A phenylalanine on a short helix is the landmark of this site on putidaredoxin, an iron-sulfur electron carrier from Nostocales. A second phenylalanine sits beside it, and a run of lysines lies nearby. The binder is an 82-residue helical miniprotein.

Target sequence: MGNIKFVKENQEIVAADGANLRLKAVENGIDIYKFFGKMTNCGGAGQCTTCIVQITEGLENLSPRTDLETKKFKNKPDNYRLACQTLVNGPVTVITKP

Starting binder: PSTRDLIRRHDRLARGRSAAEVIREIGRGMRRVIEREGLHEIRDEMLEQIEFMLDDIEDGDMSDRVALRMMRMMMMKVAPLQ

Backbone model:
Amino acid sequence: MGNIKFVKENQEIVAADGANLRLKAVENGIDIYKFFGKMTNCGGAGQCTTCIVQITEGLENLSPRTDLETKKFKNKPDNYRLACQTLVNGPVTVITKP
Amino acid sequence: PSTRDLIRRHDRLARGRSAAEVIREIGRGMRRVIEREGLHEIRDEMLEQIEFMLDDIEDGDMSDRVALRMMRMMMMKVAPLQ
């Protein structure tokens, strides 16, 4: 059990271990998609290269990066995640639309 | 050139070049248009999406046809902002 803090939205939500970060954001009205992402949003079903977030605290509390994330973020900092591929297992601080 | 000019050029170039070649060339043009028009917030997002598309093409995860269609759709979304 841990809190997900969305910095830009000034919102903190409670999540059970194993919660999907994208789903928790959407369920709580957090808009994680930028200009182009809104037209290609996959609903979490597997395309999800548009649900990019940056983790400033609590990286260790997240599921490991998937192979898809590793490929997509090869030129990005290690704290970039795809929200749809990220399970939350403890406190985490999230920057949307990095 | 306008975004609509670049869409026409994209469509023309796609008939004879790989998607990677077309997207790189048209991406450079779009960067210049977006910077000229002061649309800086979408510039970084567009360049990021182009990088992802080019990586997907290189890795065999996206066909040329799909990539060209996605590039065209991105430009169509930008065109009304001018």

That landmark, the target's Phe36, meets the binder's third and fourth helices. All structures and binding effects here are calculated, and none is measured. Each variant alters the binder in the best design so far and is compared with that design; changes are kept only where stated.

Problem: What happens with D61Q in a loop, plus K77I and L81Y in helix 4?

Solution: The variant is predicted to be damaging. Gln61 still touches the target's Lys71 but cannot keep aspartate's salt bridge. Ile77 and Tyr81 retain the phenylalanine contacts, while the target's Met39 trades the binder's Met73 for Ile77. The lost charge pair may contribute.

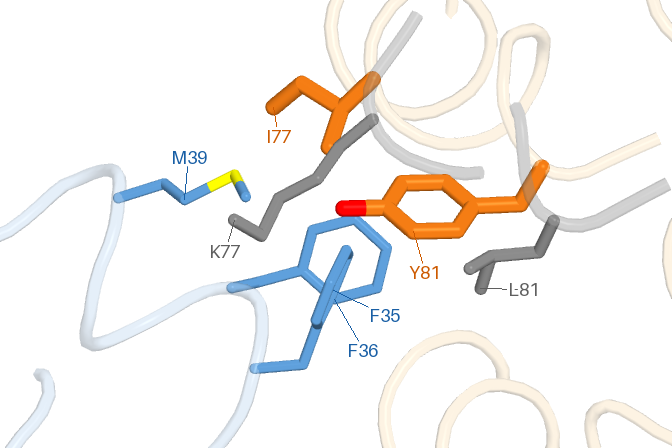
K77I and L81Y by the target's Phe35, Phe36 and Met39, with old side chains gray, new ones orange and target residues blue. These views use one predicted model apiece and draw its polar contacts as dashes; the text follows the consensus of the predictions, so the two can differ.

Problem: How does D55L, in helix 3, fare?

Solution: It is predicted to be tolerated, with no real gain. Aspartate and leucine alike only graze the target's Lys74.

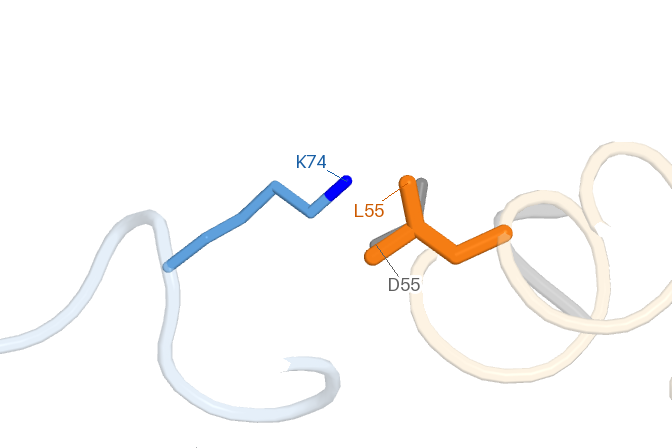
D55L beside the target's Lys74.

Problem: What does E48F do in helix 3?

Solution: It comes out behind in the prediction. The ring reaches the target's Ile52 and Phe73 but gives up the salt bridge to Lys76, and the binder's Phe52 loses contact with that isoleucine. The new packing apparently does not repay these losses.

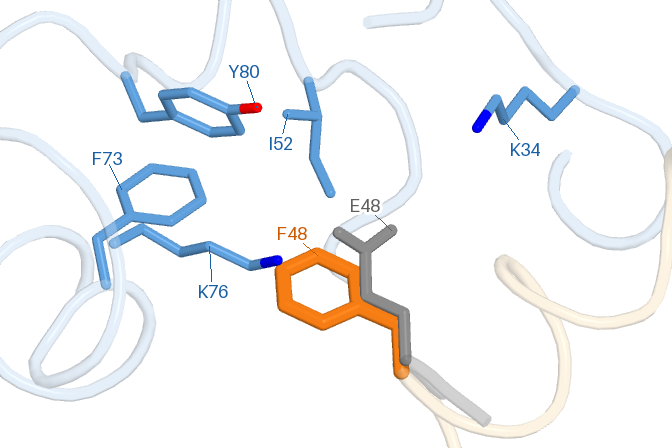
E48F among the target's Lys34, Ile52, Phe73 and Lys76.

Problem: What follows from I42L, E45I and D59E, all in helix 3?

Solution: The combination is predicted to be severely damaging, and no reliable bound arrangement emerges. Glu45 had hydrogen-bonded to the target's backbone at Phe35, Phe36 and Gly37, which an isoleucine side chain cannot do. That is a plausible cause, though the other changes may share the blame.

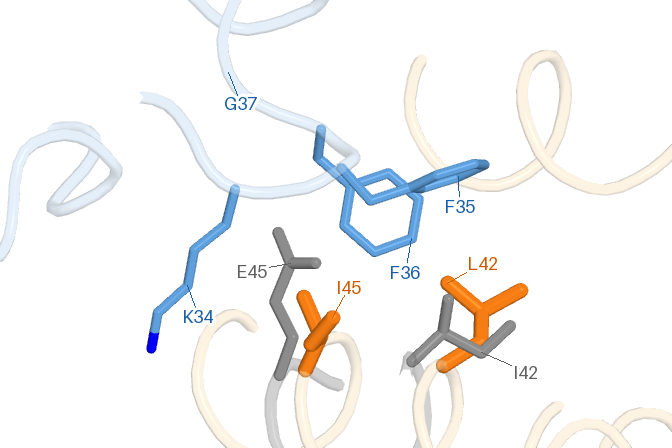
E45I and I42L near the target's Lys34, Phe35, Phe36 and Gly37.

Problem: How do D55E, K77S and L81H fare together?

Solution: They fall behind in the prediction. Glu55 finds no lasting partner, and His81 stays against the target's Phe35. Ser77 touches Met39 but loses Phe36, perhaps leaving that ring less covered.

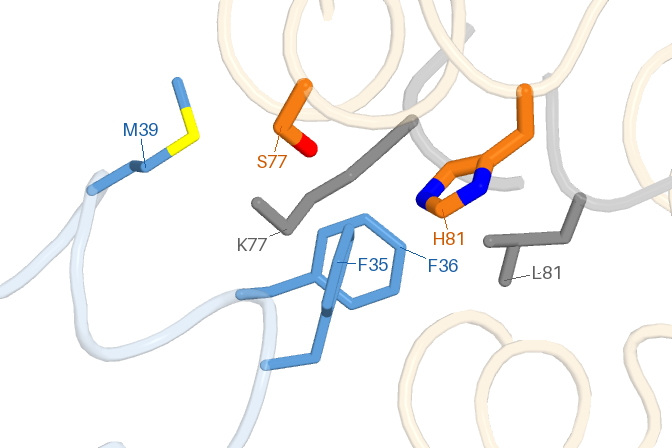
K77S and L81H by the target's Phe35, Phe36 and Met39.

Problem: What about M53I and D55Q in helix 3, with M70R in helix 4?

Solution: This variant is predicted to be advantageous and becomes the best design so far. Where aspartate only brushed the target's Lys74, Gln55 rests against it and hydrogen-bonds to Asn75 and the backbone of Lys71 and Lys72. The binder's Glu48 also gains a salt bridge to Lys34. Ile53 makes no lasting contact and Arg70 merely skims Gln47, so glutamine's reach and hydrogen-donating amide are the likeliest explanation, though untested alone.

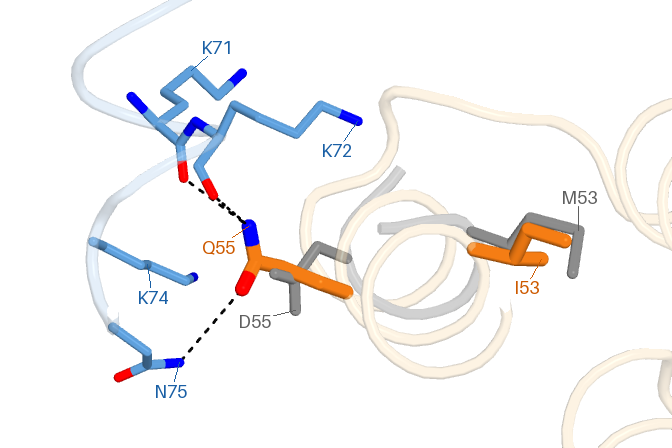
D55Q and M53I with the target's Lys71, Lys72, Lys74 and Asn75.

Problem: What is the effect of E48S?

Solution: The prediction is that it is damaging. Glutamate paired with the target's Lys34 and Lys76, whereas short, neutral serine hardly reaches Lys76. As with E48F, removing the charge seems costly.

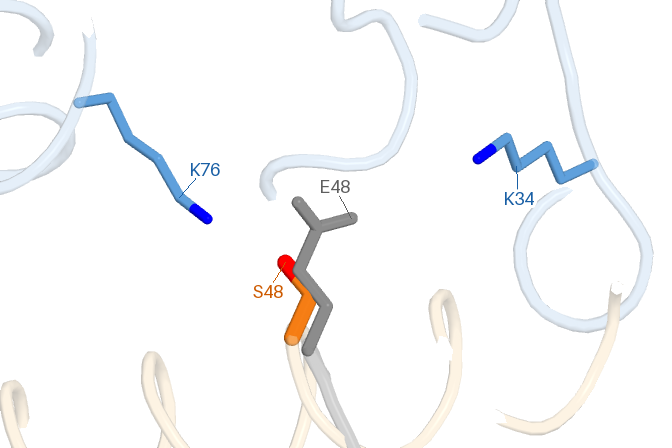
E48S with the target's Lys34 and Lys76.

Problem: How does E45D, which shortens an acid in helix 3, fare?

Solution: It comes out ahead in the prediction and is kept. Asp45 gives up packing against the target's Phe35 but preserves the hydrogen bonds to the Phe35 and Phe36 backbone. With no new contact to explain the gain, one possibility is that the shorter side chain holds those bonds with less flexibility to lose.

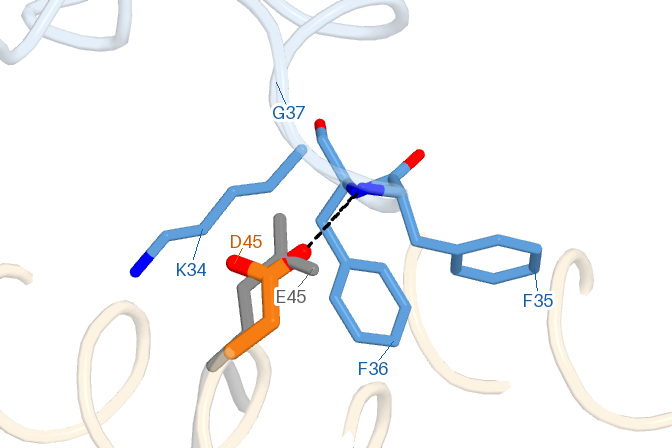
E45D beside the target's Lys34, Phe35, Phe36 and Gly37.

Problem: What do G29P and E37L do in helix 2?

Solution: The pair is predicted to be advantageous, and both are carried forward. Neither position has a lasting target contact before or after, so the contacts do not explain the result.

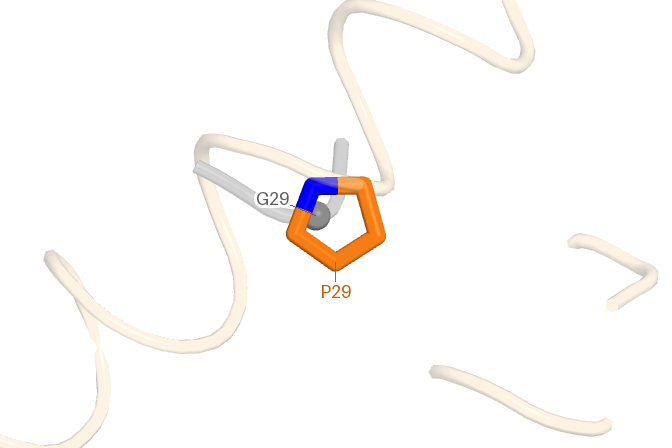
G29P, with no target residue close enough to draw.

Problem: What happens when I42V removes one carbon?

Solution: The change is tolerated in the prediction, with little difference either way, and Ile42 stays. Valine, also branched and nonpolar, lies against the same target rings, Phe35 and Phe36.

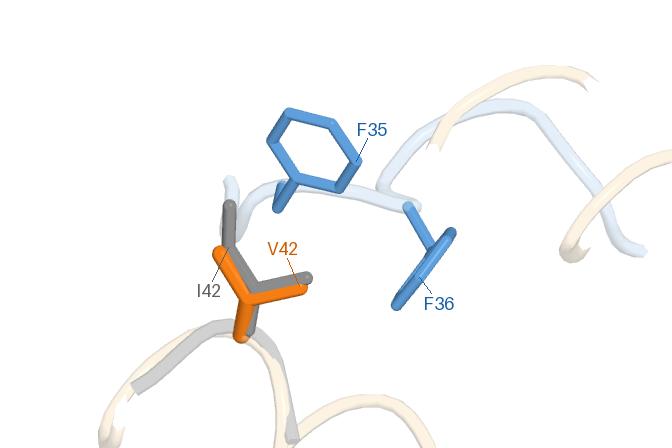
I42V against the target's Phe35 and Phe36.

Problem: How do E51R in helix 3 and K77Q and L81E in helix 4 fare?

Solution: They come out far behind in the prediction. Arg51 forfeits glutamate's salt bridge to the target's Lys76, Gln77 loses Met39, and Glu81 leaves Phe35. Both charge pairing and nonpolar cover suffer, and their effects cannot be separated.

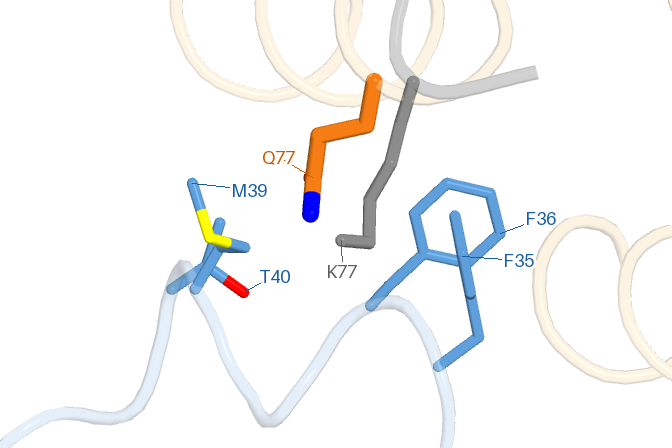
K77Q near the target's Phe35, Phe36, Met39 and Thr40.

Problem: What does D45M do?

Solution: It is predicted to be strongly damaging. Methionine touches the target's Phe36, Lys97 and Pro98 but makes none of aspartate's backbone hydrogen bonds. This position appears to need a good hydrogen-bond acceptor more than extra nonpolar surface.

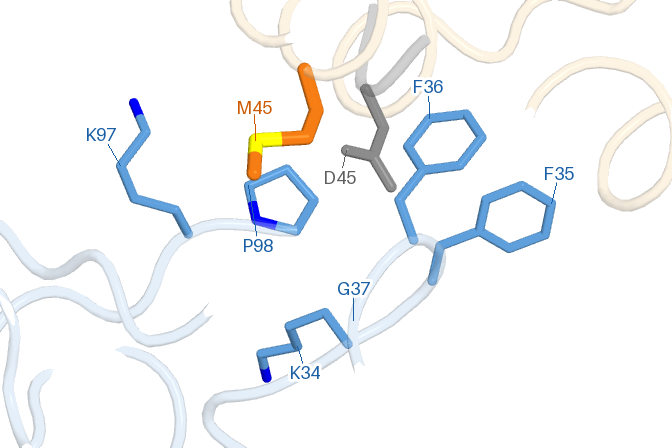
D45M with the target's Phe35, Phe36, Lys97 and Pro98.

Problem: What about D45Q with K77L?

Solution: The prediction puts this variant far behind. Leu77 keeps lysine's contacts, while Gln45 bonds to the target's backbone at Phe35 but no longer at Phe36. The binder's Glu48 also loses its pairing with Lys76. A neutral amide may anchor less well than a carboxylate, although leucine's part is unknown.

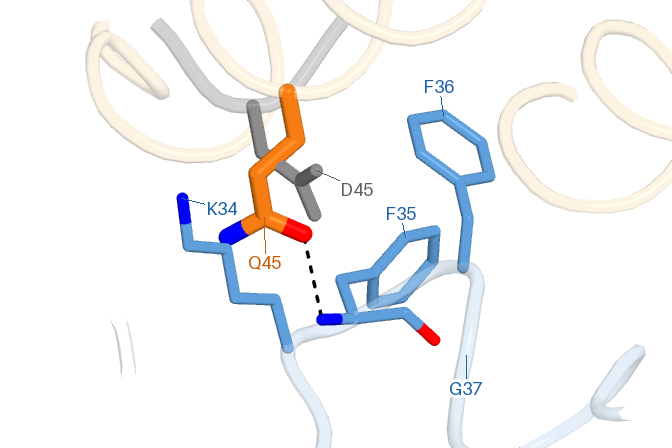
D45Q beside the target's Lys34, Phe35, Phe36 and Gly37.

Problem: How does F52R, in helix 3, fare?

Solution: It is heavily damaging in the prediction. The ring had nestled against the target's Ile52, Lys72 and Lys76. Arginine bonds to the backbone of the target's Thr49 but brings positive charge close to Lys72, and the binder's Gln55 loses its backbone bonds. Lost packing and repulsion probably both matter.

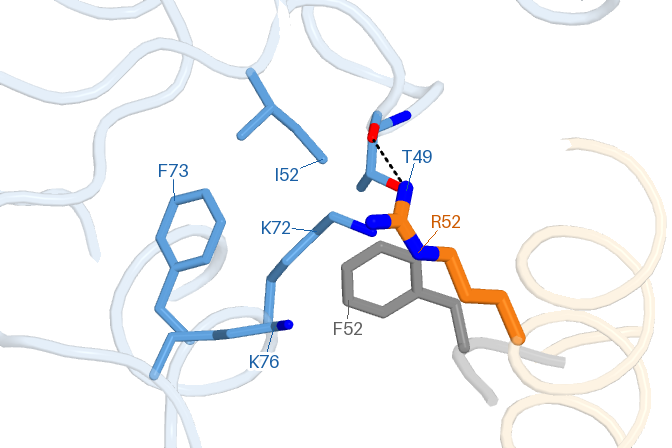
F52R among the target's Thr49, Ile52, Lys72 and Lys76.

Problem: What follows from E48D with M74W in helix 4?

Solution: The pair is predicted to be damaging. Asp48 still pairs with the target's Lys34 and Lys76, while Trp74 keeps Phe36 but loses Met39. The rigid ring may fit less well than flexible methionine, though the shorter acid could also contribute.

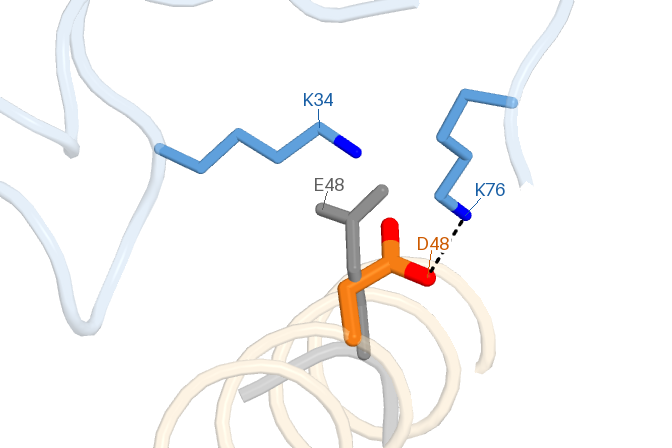
E48D with the target's Lys34 and Lys76.

Problem: What do E48R and D61E do together?

Solution: They land far behind in the prediction. Glu61 preserves the salt bridge to the target's Lys71. Arg48 bonds to the backbone of Pro98 but replaces attraction to the lysines with a like charge beside Lys34, making it the more probable cause.

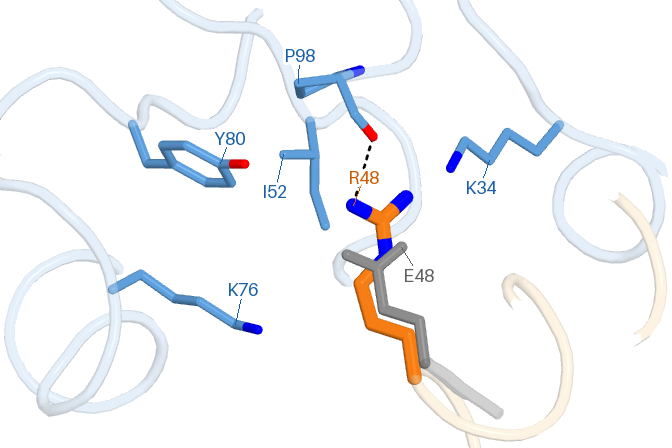
E48R near the target's Lys34, Lys76 and Pro98.

Problem: How do E48D, Q49K and F52I fare in helix 3?

Solution: The set is predicted to be very damaging. The binder's Asp48 loses the salt bridges, its Lys49 only grazes the Phe36 that glutamine lay against, and its Ile52 misses the ring's former partners. Gln55 loses its hydrogen bonds too. Since Asp48 kept its pairings in an earlier variant, the neighboring changes may be unseating the helix.

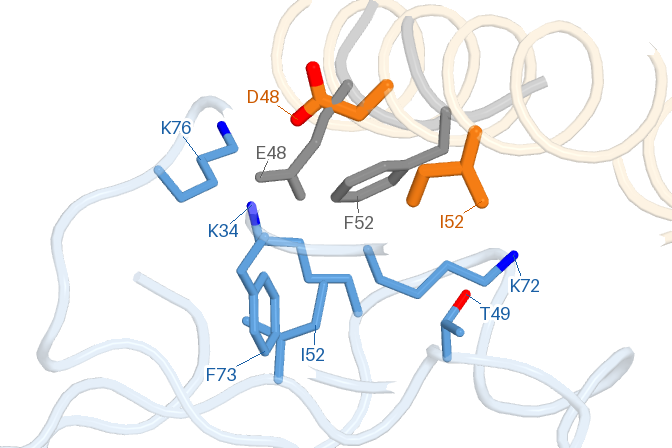
F52I and E48D with the target's Lys34, Ile52, Lys72 and Lys76.

Problem: What happens with E51I and M74Q?

Solution: The variant comes out far behind in the prediction, with no dependable placement on the target. Glu51 had paired with the target's Lys76, and Met74 had covered Phe36 and Met39. Removing the charge from one or making the other polar could be responsible.

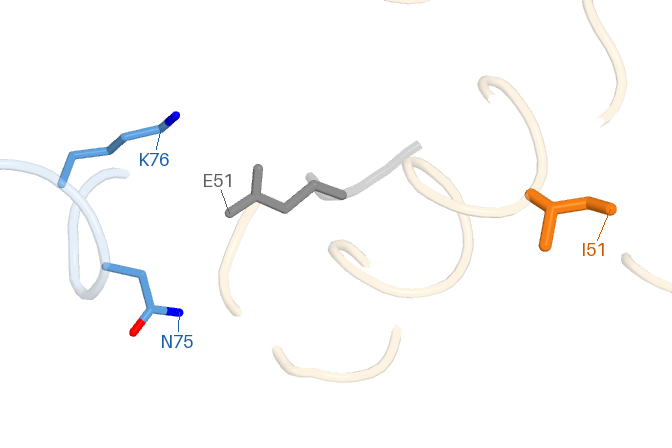
E51I near the target's Asn75 and Lys76, with the variant overlaid on the earlier design's pose.

Problem: What about F52G and D59G in helix 3?

Solution: These are predicted to be severely damaging. Without side chains, position 52 loses its packing and position 59 loses the target's Lys71 and its salt bridge to Lys74. The binder's Gln55 also loses its backbone bonds. Glycines may loosen the helix as well.

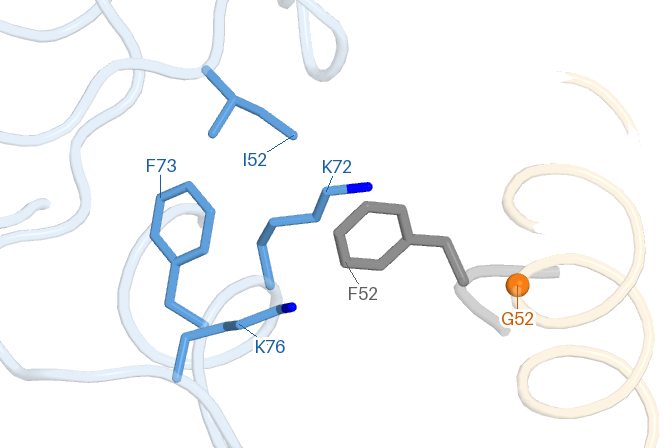
F52G by the target's Ile52, Lys72, Phe73 and Lys76.

The best design overall carries G29P, E37L, E45D, M53I, D55Q and M70R. It comes out far ahead of the start in the prediction, with a confidently modelled interface.

Final binder: PSTRDLIRRHDRLARGRSAAEVIREIGRPMRRVIERLGLHEIRDDMLEQIEFILQDIEDGDMSDRVALRRMRMMMMKVAPLQ

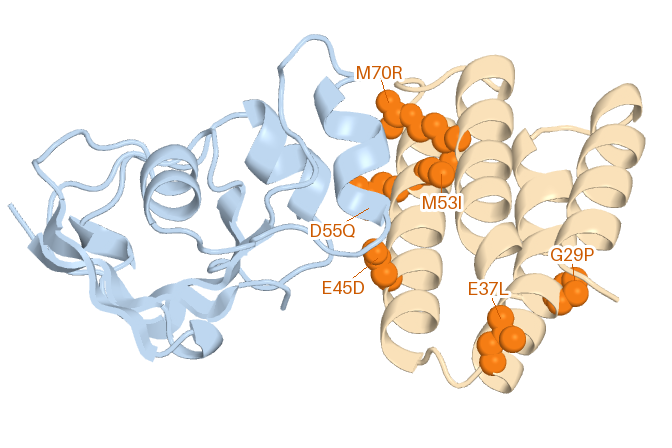
The final complex, with the target pale blue, the binder pale orange and side chains that differ from the start as orange spheres.

The predictions favor a binder that covers the target's Phe35, Phe36 and Met39 with nonpolar surface: isoleucine or valine at 42, with Met46, Met73, Met74, Val78, Leu81 and the long side chain of Lys77. They favor aspartate at 45 to accept backbone hydrogen bonds, and phenylalanine at 52 against the target's Ile52, Lys72 and Lys76. Facing the lysines, the preferred design has Glu48, Glu51, Asp59 and Asp61, with Gln55 bonding to the backbone among them, although only 48 of these was varied alone to or from its final residue.

The predictions argue against nonpolar residues at 45, removing the acid at 48, losing the ring at 52, and placing new positive charges beside the target's lysines.